Replacements in a nanobody against an elongation factor KOW-like domain protein

The target is a translation elongation factor KOW-like domain-containing protein from Oceanospirillaceae.

Target sequence: MKVTSHVQREQGEWILHTVMVEGCDVPFKFKRKGKYQSLKGARVNMTYYSGQEVVAGMNFEVMKVVRIKRG

Starting nanobody, numbered sequentially along the chain: QVQLQESGGGLVQAGGSLRLSCAVSGISIDDSPMYWYRQAPGKQRELVAIIFSSTYTPYADSAKGRFTISRDNTKNTVYLQMDNLKPEDTAVYYCNALSHTTDYWGQGTQVTVSS

Predicted complex (target, then binder):
């Protein structure tokens, strides 16, 4: 899967990562303790499942990422 | 330098329409989610709409069916079409862009809906 955007933000002890990939409208989200160099333009392999996220009263579909690797 | 500049706000009677624009310079809005927020006096800022893609644009319940977010990548501009406006929509509207580690915000545009 080719990454088209990678946003990361601090939230408490965690870094929240949001990755958009080519050919998929739904954001891929995961939490890690560290910041990454941008994955934009890289190909990745992901293990994920469909879920929902609520932000400020907005509910929307996301993909919850369990594992992500370059390559 | 990255700049987000909102425009298109103003005074409108209830039931009317406005189209907000957010002109972005310094970064490309291609393939990045873009956001509209609003803040009324004495209230917390709330998320109104997101554009993840042309086919995935979630809305707050208060905006569903009345507001439409869109973008024009050739103009590097995001829009919020607001129809059937209500006095409760009175607020300063902000666009927001997230790049890798940085949040970018516009200065806001005032929308005032009179009854």

Every structure here is a prediction, and every binding outcome is inferred from those structures rather than measured.

The first mutant combines Y59F in the nanobody's CDR2 with T101S in CDR3, and predicted affinity rises over the starting design. Position 59 only grazes target M58, with or without its hydroxyl. T101 rests against target Q8, whereas the smaller serine just brushes Q8 and R9, and binder D31 loses a backbone hydrogen bond to target S5. These contacts do not explain the gain. Both replacements enter the template, the best design so far, on which the next mutant is built and against which it is judged.

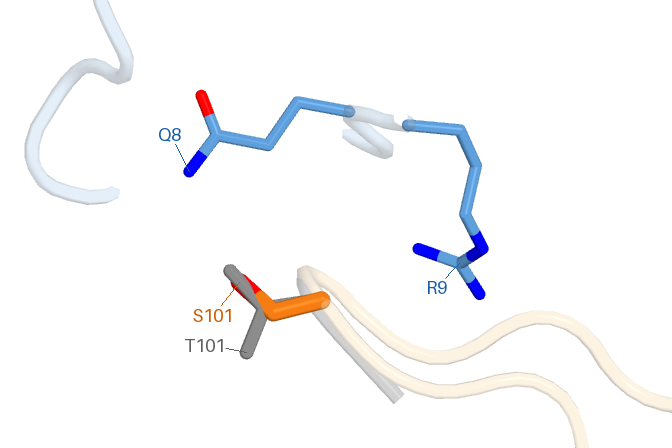
T101S beside target Q8 and R9, with the old side chain in gray, the new one in orange and target residues in blue. These views use one predicted model apiece and draw its polar contacts as dashes; the text follows the consensus of the predictions, so the two can differ.

T55G with D103I is predicted to improve binding. Glycine gives up the threonine's hydrogen bond to target D25, and isoleucine trades a salt bridge with target R9 for packing against it. Binder D31 shifts from target T4 to S5 and forms a salt bridge with K40, while binder Y37 meets target A56. Binder P33 leaves target M20, and binder S53 loses its hydrogen bond to target D25. The new contacts may outweigh the losses, though this mutant cannot show which replacement is responsible. Both are kept.

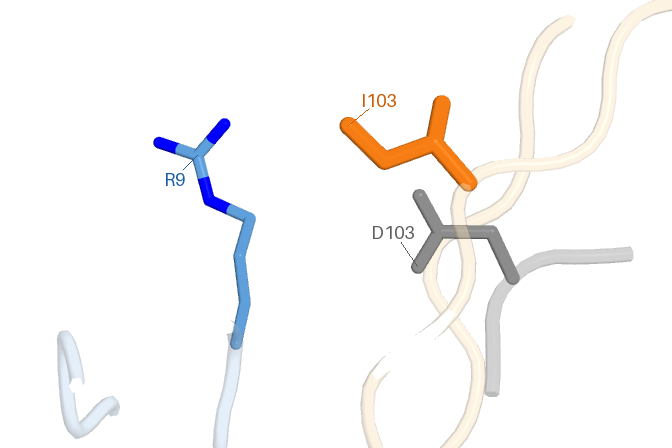
D103I next to target R9.

With F52Y and F59Y, the modelled interaction gets weaker. Either ring at 52 lies against target M20, P27 and F60, and position 59 stays marginal. A hydroxyl may be unwelcome in such a nonpolar patch, but the contacts are unchanged and do not identify a cause. The template stays as it is.

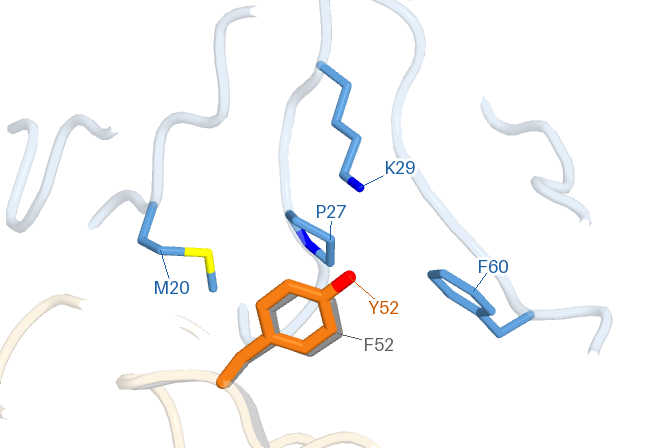
F52Y among target M20, P27, K29 and F60.

Pairing S54A with F59Y is expected to hurt. Binder S54 touches target D25 and hydrogen bonds to its backbone; alanine keeps the touch but has no hydroxyl for the bond. That is a plausible cost, although F59Y, still only skimming target M58, could contribute. Neither is carried forward.

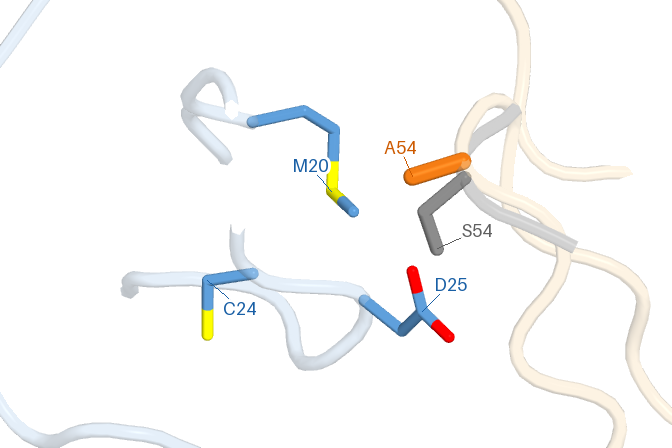
S54A near target M20, C24 and D25.

Next comes I103D alone, and predicted affinity rises. The restored aspartate forms a salt bridge with target R9, which probably suits the positive guanidinium better than hydrocarbon does. Binder S101 gains packing against target Q8 while losing hydrogen bonds to the Q8 backbone and K35. This becomes the template. It differs from the first mutant only by T55G, so the glycine is favorable in its own right, and the earlier pair evidently succeeds despite D103I.

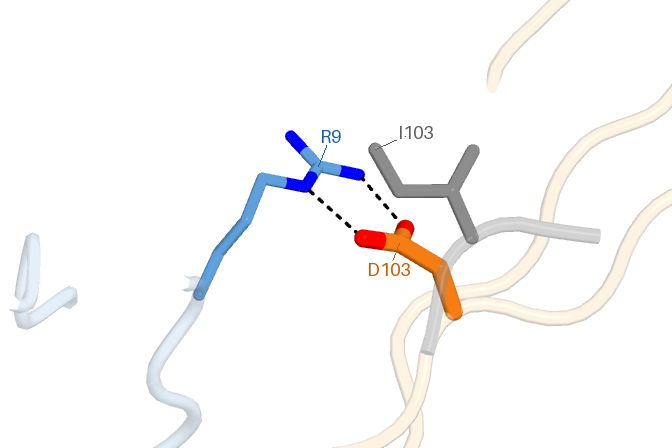
I103D next to target R9.

Y35T together with L98I is predicted to impair binding. Threonine loses the tyrosine's faint contact with target R9, while isoleucine still sits against target V7 and R9. Binder H100 loses its backbone pairing with target Q8, binder S101 swaps packing on Q8 for a hydrogen bond to its backbone, and binder Y37 leaves target A56. Branching close to the main chain at 98 may disturb CDR3, but removing the large ring at 35 could matter too. Both are dropped.

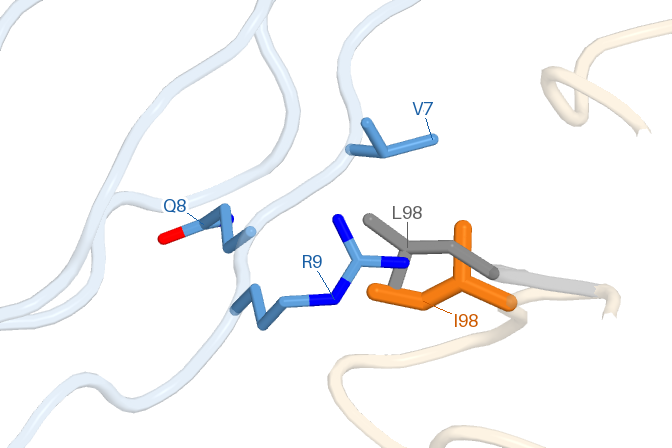
L98I alongside target V7, Q8 and R9.

With S54Y, predicted affinity falls sharply. The tyrosine spreads over target E22, G23, C24 and D25, hydrogen bonding to the G23 backbone, and a backbone hydrogen bond links it to D25. Its neighbors shift: binder D31 moves from target S5 to T4, binder P33 moves from target V7 to M20, binder F52 picks up target D25, and binder Y37 loses target A56. The bulky ring seems to push the nanobody into a poorer fit despite touching more of the target. The template keeps serine.

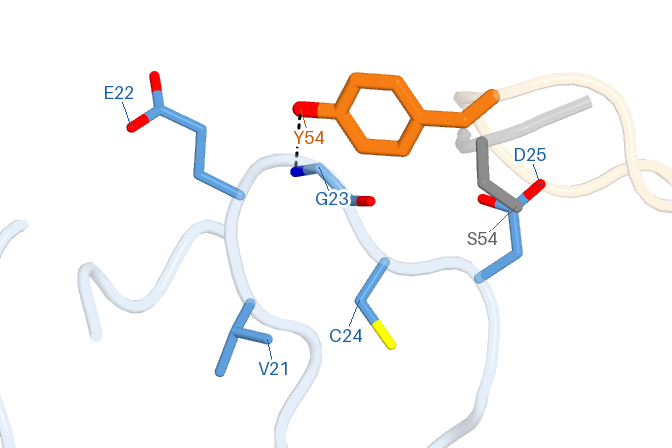
S54Y by target V21, E22, G23, C24 and D25, with the template laid onto the mutant's pose.

S54N plus Y56N makes the modelled interaction much weaker. In the template, S54 bonds to the backbone of target D25, while Y56 lies across target D25, V26 and P27 and bonds to the E61 backbone. Neither asparagine holds a steady contact, and the nanobody docks differently. A short amide probably cannot match the tyrosine's reach and flat surface, although the two replacements are not separated here. The mutant is set aside.

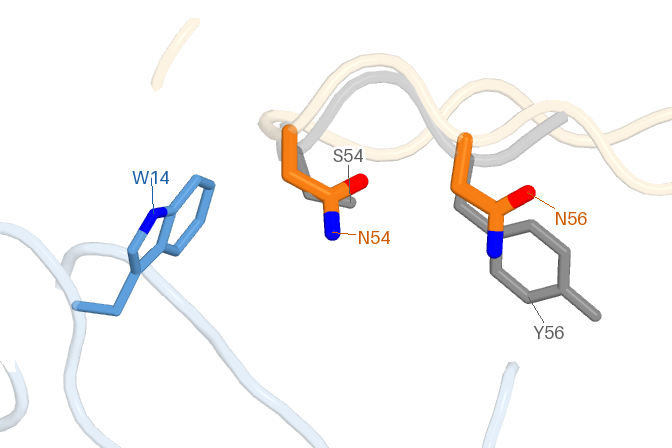
Y56N and S54N with target W14, the template superimposed on the mutant's pose.

S32N, in CDR1, is expected to hurt. The serine has no consistent partner, and asparagine only just reaches target V7. Meanwhile binder P33 loses that same V7 and binder S101 loses target Q8, though binder A60 gains target M58. The longer side chain may displace a more useful neighbor, and it is not kept.

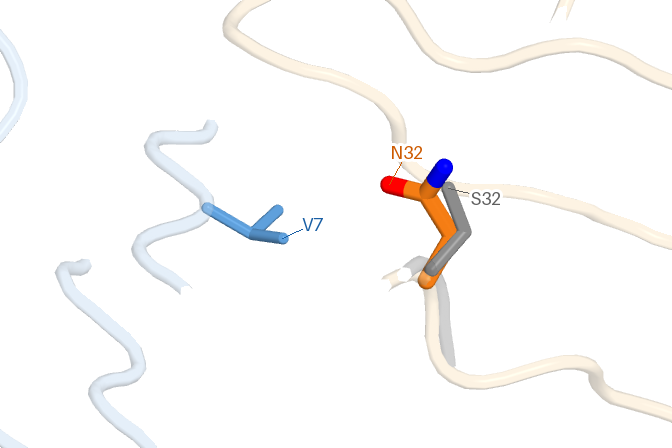
S32N near target V7.

When Y56D and L98D go in together, predicted affinity falls steeply. The mutant cannot be placed reliably on the target, so there are no new contacts to read. In the template, Y56 covers target D25 through P27 and L98 leans on target V7 and R9. Aspartates remove much of that packing surface, and one would put negative charge near target D25. Either replacement could be damaging, and both are discarded.

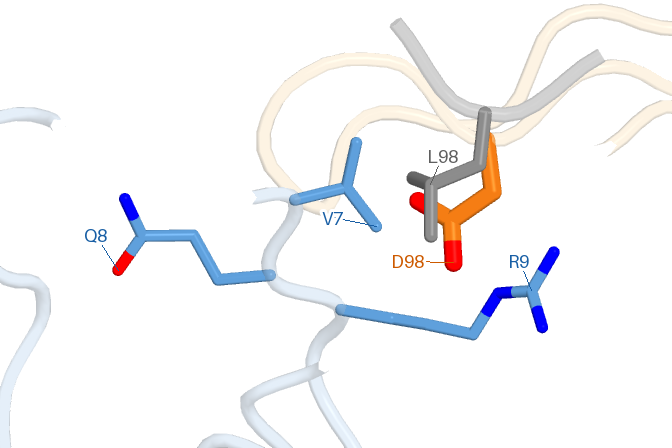
L98D by target V7, Q8 and R9, with the mutant laid onto the template's pose.

P33M with L98I is predicted to impair binding severely. Methionine keeps the proline's contact with target V7 and adds T18, but isoleucine holds only target R9, losing V7, and binder D31 comes off target S5. Proline may be valuable for shaping CDR1. L98I has now appeared in two unfavorable pairs, which is suggestive without isolating it. The template is unchanged.

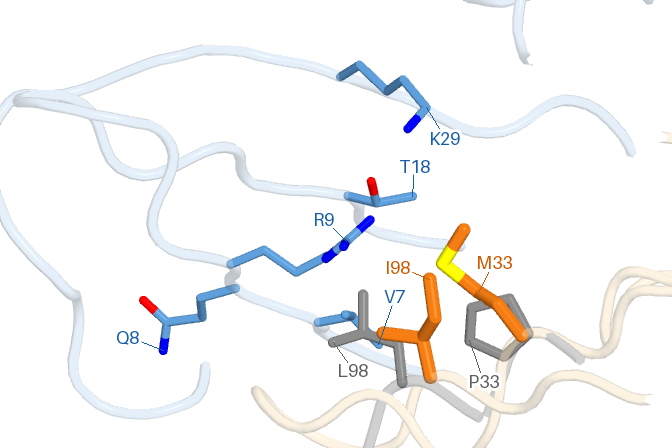
L98I and P33M with target V7, Q8, R9, T18 and K29.

The single replacement P58K makes the modelled interaction weaker. The binder's proline nestles against target M58 and F60. Lysine keeps F60, gives up M58, and reaches target N59, hydrogen bonding to its backbone. The nanobody framework also loses contacts: Y37 leaves target A56, and binder L47 loses both target V55 and its backbone pairing with A56. The new polar contact apparently cannot pay for loosening this hydrophobic patch, so proline stays.

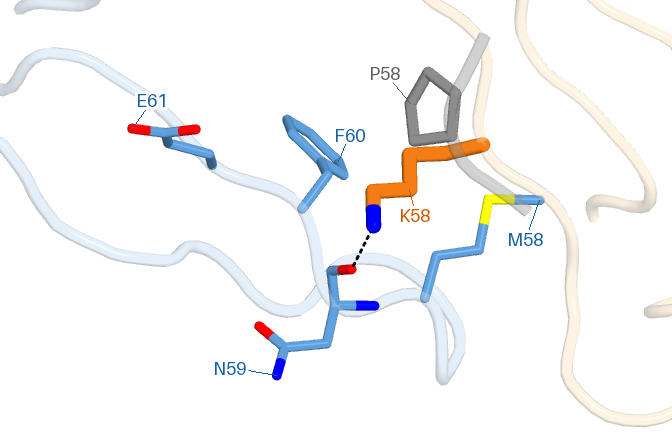
P58K beside target M58, N59, F60 and E61.

F52A combined with N96S is expected to hurt badly. No dependable docking emerges for this mutant. Binder N96 only grazes target R9 in the template, whereas F52 fills the space against target M20, P27 and F60. Losing the ring is therefore the likelier cause, though N96S cannot be cleared. Neither is retained.

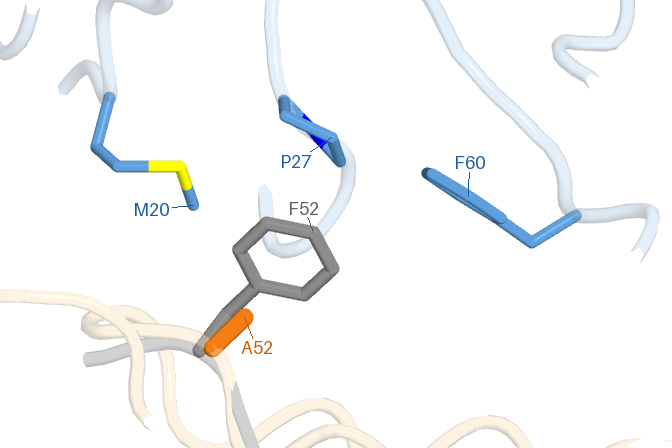
F52A with target M20, P27 and F60, the mutant overlaid on the template's pose.

With D103L, predicted affinity falls. The salt bridge to target R9 gives way to a glancing contact, and binder S101 exchanges packing on target Q8 for a hydrogen bond to K35. Leucine and isoleucine have now each lost to aspartate in a direct comparison, which supports charge pairing as the useful feature here. D103 remains.

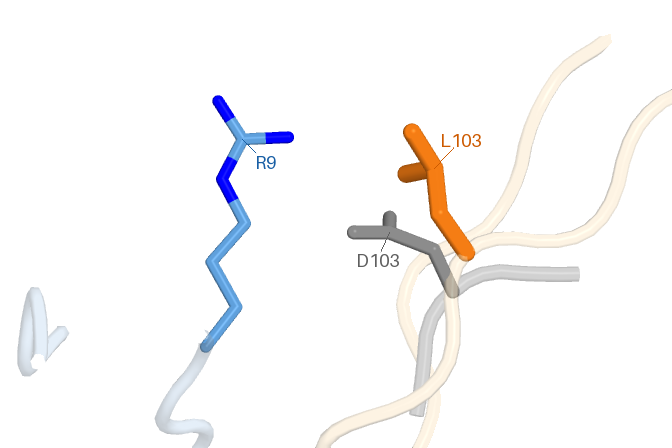
D103L next to target R9.

F59Y and H100G together make the modelled interaction stronger. Position 59 still only brushes target M58, and glycine makes the same backbone-to-backbone hydrogen bond with target Q8 as histidine, so the contacts offer no clear explanation. Glycine may let the loop make that bond with less strain. F59Y's presence in two earlier unfavorable pairs also hints at H100G, without proving it. Both join the template.

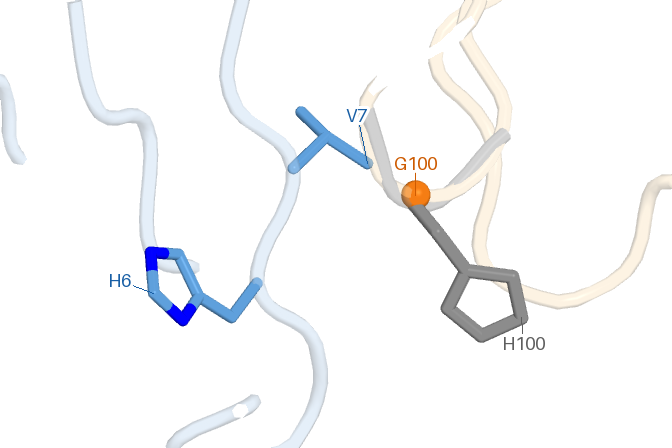
H100G near target H6 and V7.

G100H with S101T is predicted to impair binding. The backbone bond from position 100 to target Q8 survives, and threonine touches target Q8 and K35 just as serine does. The only loss is the packing of binder D31 against target K40. The result fits a preference for small residues in this part of CDR3, but does not say which position matters more. G100 and S101 stay.

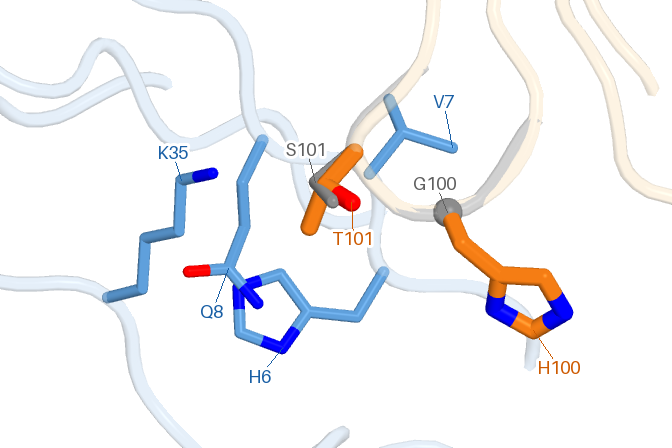
G100H and S101T with target H6, V7, Q8 and K35.

For D31L plus G100K, predicted affinity falls a long way. Leucine still touches target K40, but cannot form the aspartate's salt bridge and loses target S5. Lysine at 100 keeps the backbone bond to target Q8, while binder S101 comes away from target Q8 and K35. Both replacements make the nanobody more positive against a surface bearing R9, K35 and K40, which may add to the cost. The pair is rejected.

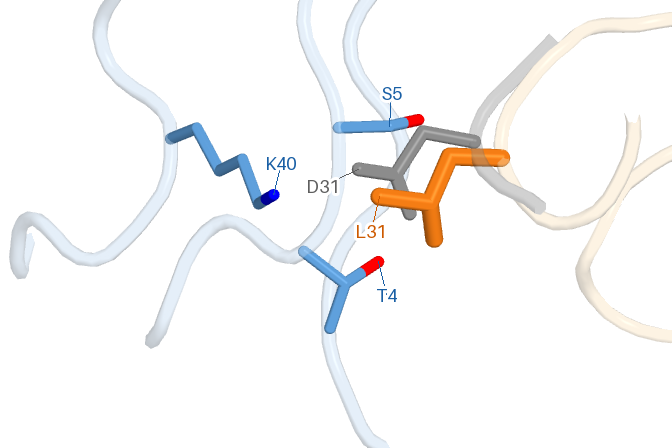
D31L beside target T4, S5 and K40.

F52V with Y56H is expected to hurt greatly. The prediction settles on no trustworthy arrangement of the complex. In the template, both rings touch target P27, with F52 extending to target M20 and F60 and Y56 to target D25, V26 and the E61 backbone. Valine and histidine presumably cover too little of that surface, although their separate effects are unknown. The original rings are kept.

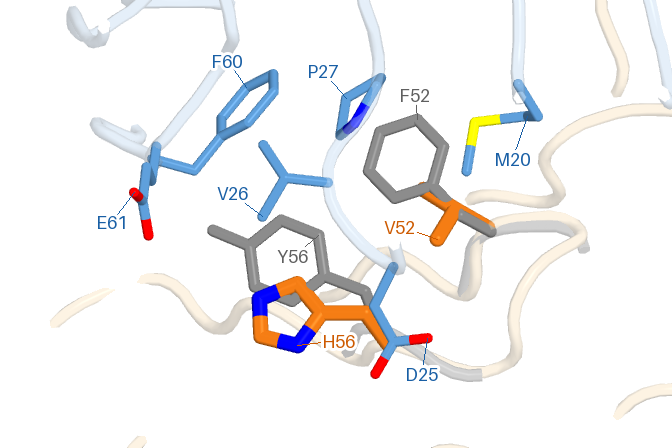
Y56H and F52V with target M20, D25, V26, P27, F60 and E61, the mutant placed in the template's pose.

With P33W and S101D, the modelled interaction gets far weaker. Tryptophan keeps target V7, adds T18 and M20, and hydrogen bonds to S5. Aspartate replaces the serine's packing on target Q8 and K35 with a salt bridge to K35. However, binder D31 loses its packing against target S5 and K40. As with P33M, a larger residue at 33 may unsettle CDR1, but both come paired with another replacement, and the contacts alone hardly explain so large a drop. Neither is adopted.

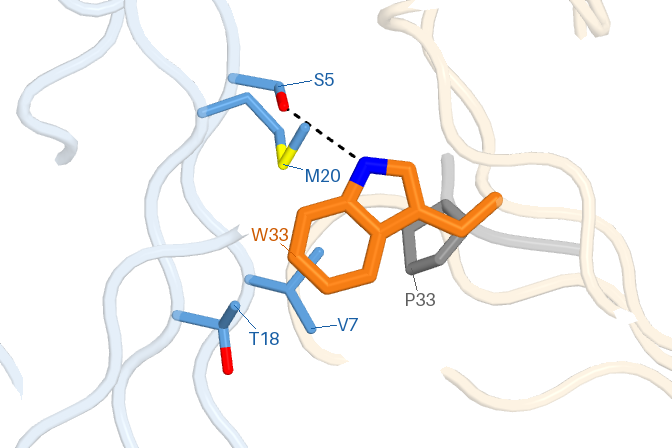
P33W among target S5, V7, T18 and M20.

The best design overall is the template produced by F59Y and H100G. Positions 59 and 103 have returned to their original residues, so it differs from the start only by T55G, H100G and T101S. Its predicted affinity is much higher than the starting design's, and its interface is modelled with confidence.

Final sequence: QVQLQESGGGLVQAGGSLRLSCAVSGISIDDSPMYWYRQAPGKQRELVAIIFSSGYTPYADSAKGRFTISRDNTKNTVYLQMDNLKPEDTAVYYCNALSGSTDYWGQGTQVTVSS

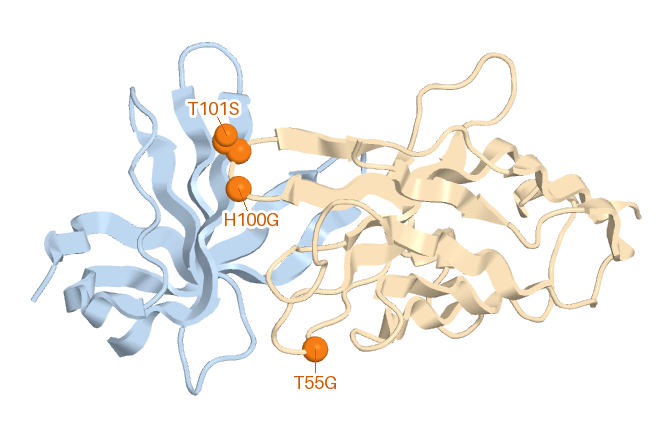
The whole final complex, with the target in pale blue, the nanobody in pale orange, and T55G, H100G and T101S marked as orange spheres.

For this target, the predictions favor an aromatic core in CDR2: binder F52 against target M20, P27 and F60, and binder Y56 across target D25 through P27, with a hydrogen bond to the E61 backbone. Beside that core, binder Y37, L47, I50, P58 and A60 cover the nonpolar patch formed by target V55, A56, M58 and F60. Of those binder residues only P58 is tested, and it is preferred to lysine.

The predictions also favor acidic side chains facing the target's basic ones, most clearly binder D103 opposite target R9, and probably binder D31 opposite target K40. Along target V7 to R9, the best design uses P33 and L98 for packing, N96 for a hydrogen bond to the arginine, and the backbone of G100 to pair with target Q8. Small residues suit the loop positions around these anchors: serine at 32 and 54, glycine at 55 and, on evidence from paired replacements, glycine at 100 and serine at 101.

The changes to avoid, by the same predictions, are shrinking the rings at binder positions 52 and 56, swapping the salt-bridging aspartates for hydrophobic residues, and adding bulk at 33 or 54. Larger side chains at those last two positions reach more of the target, yet the mutants carrying them lose neighboring contacts and are predicted to bind much more weakly.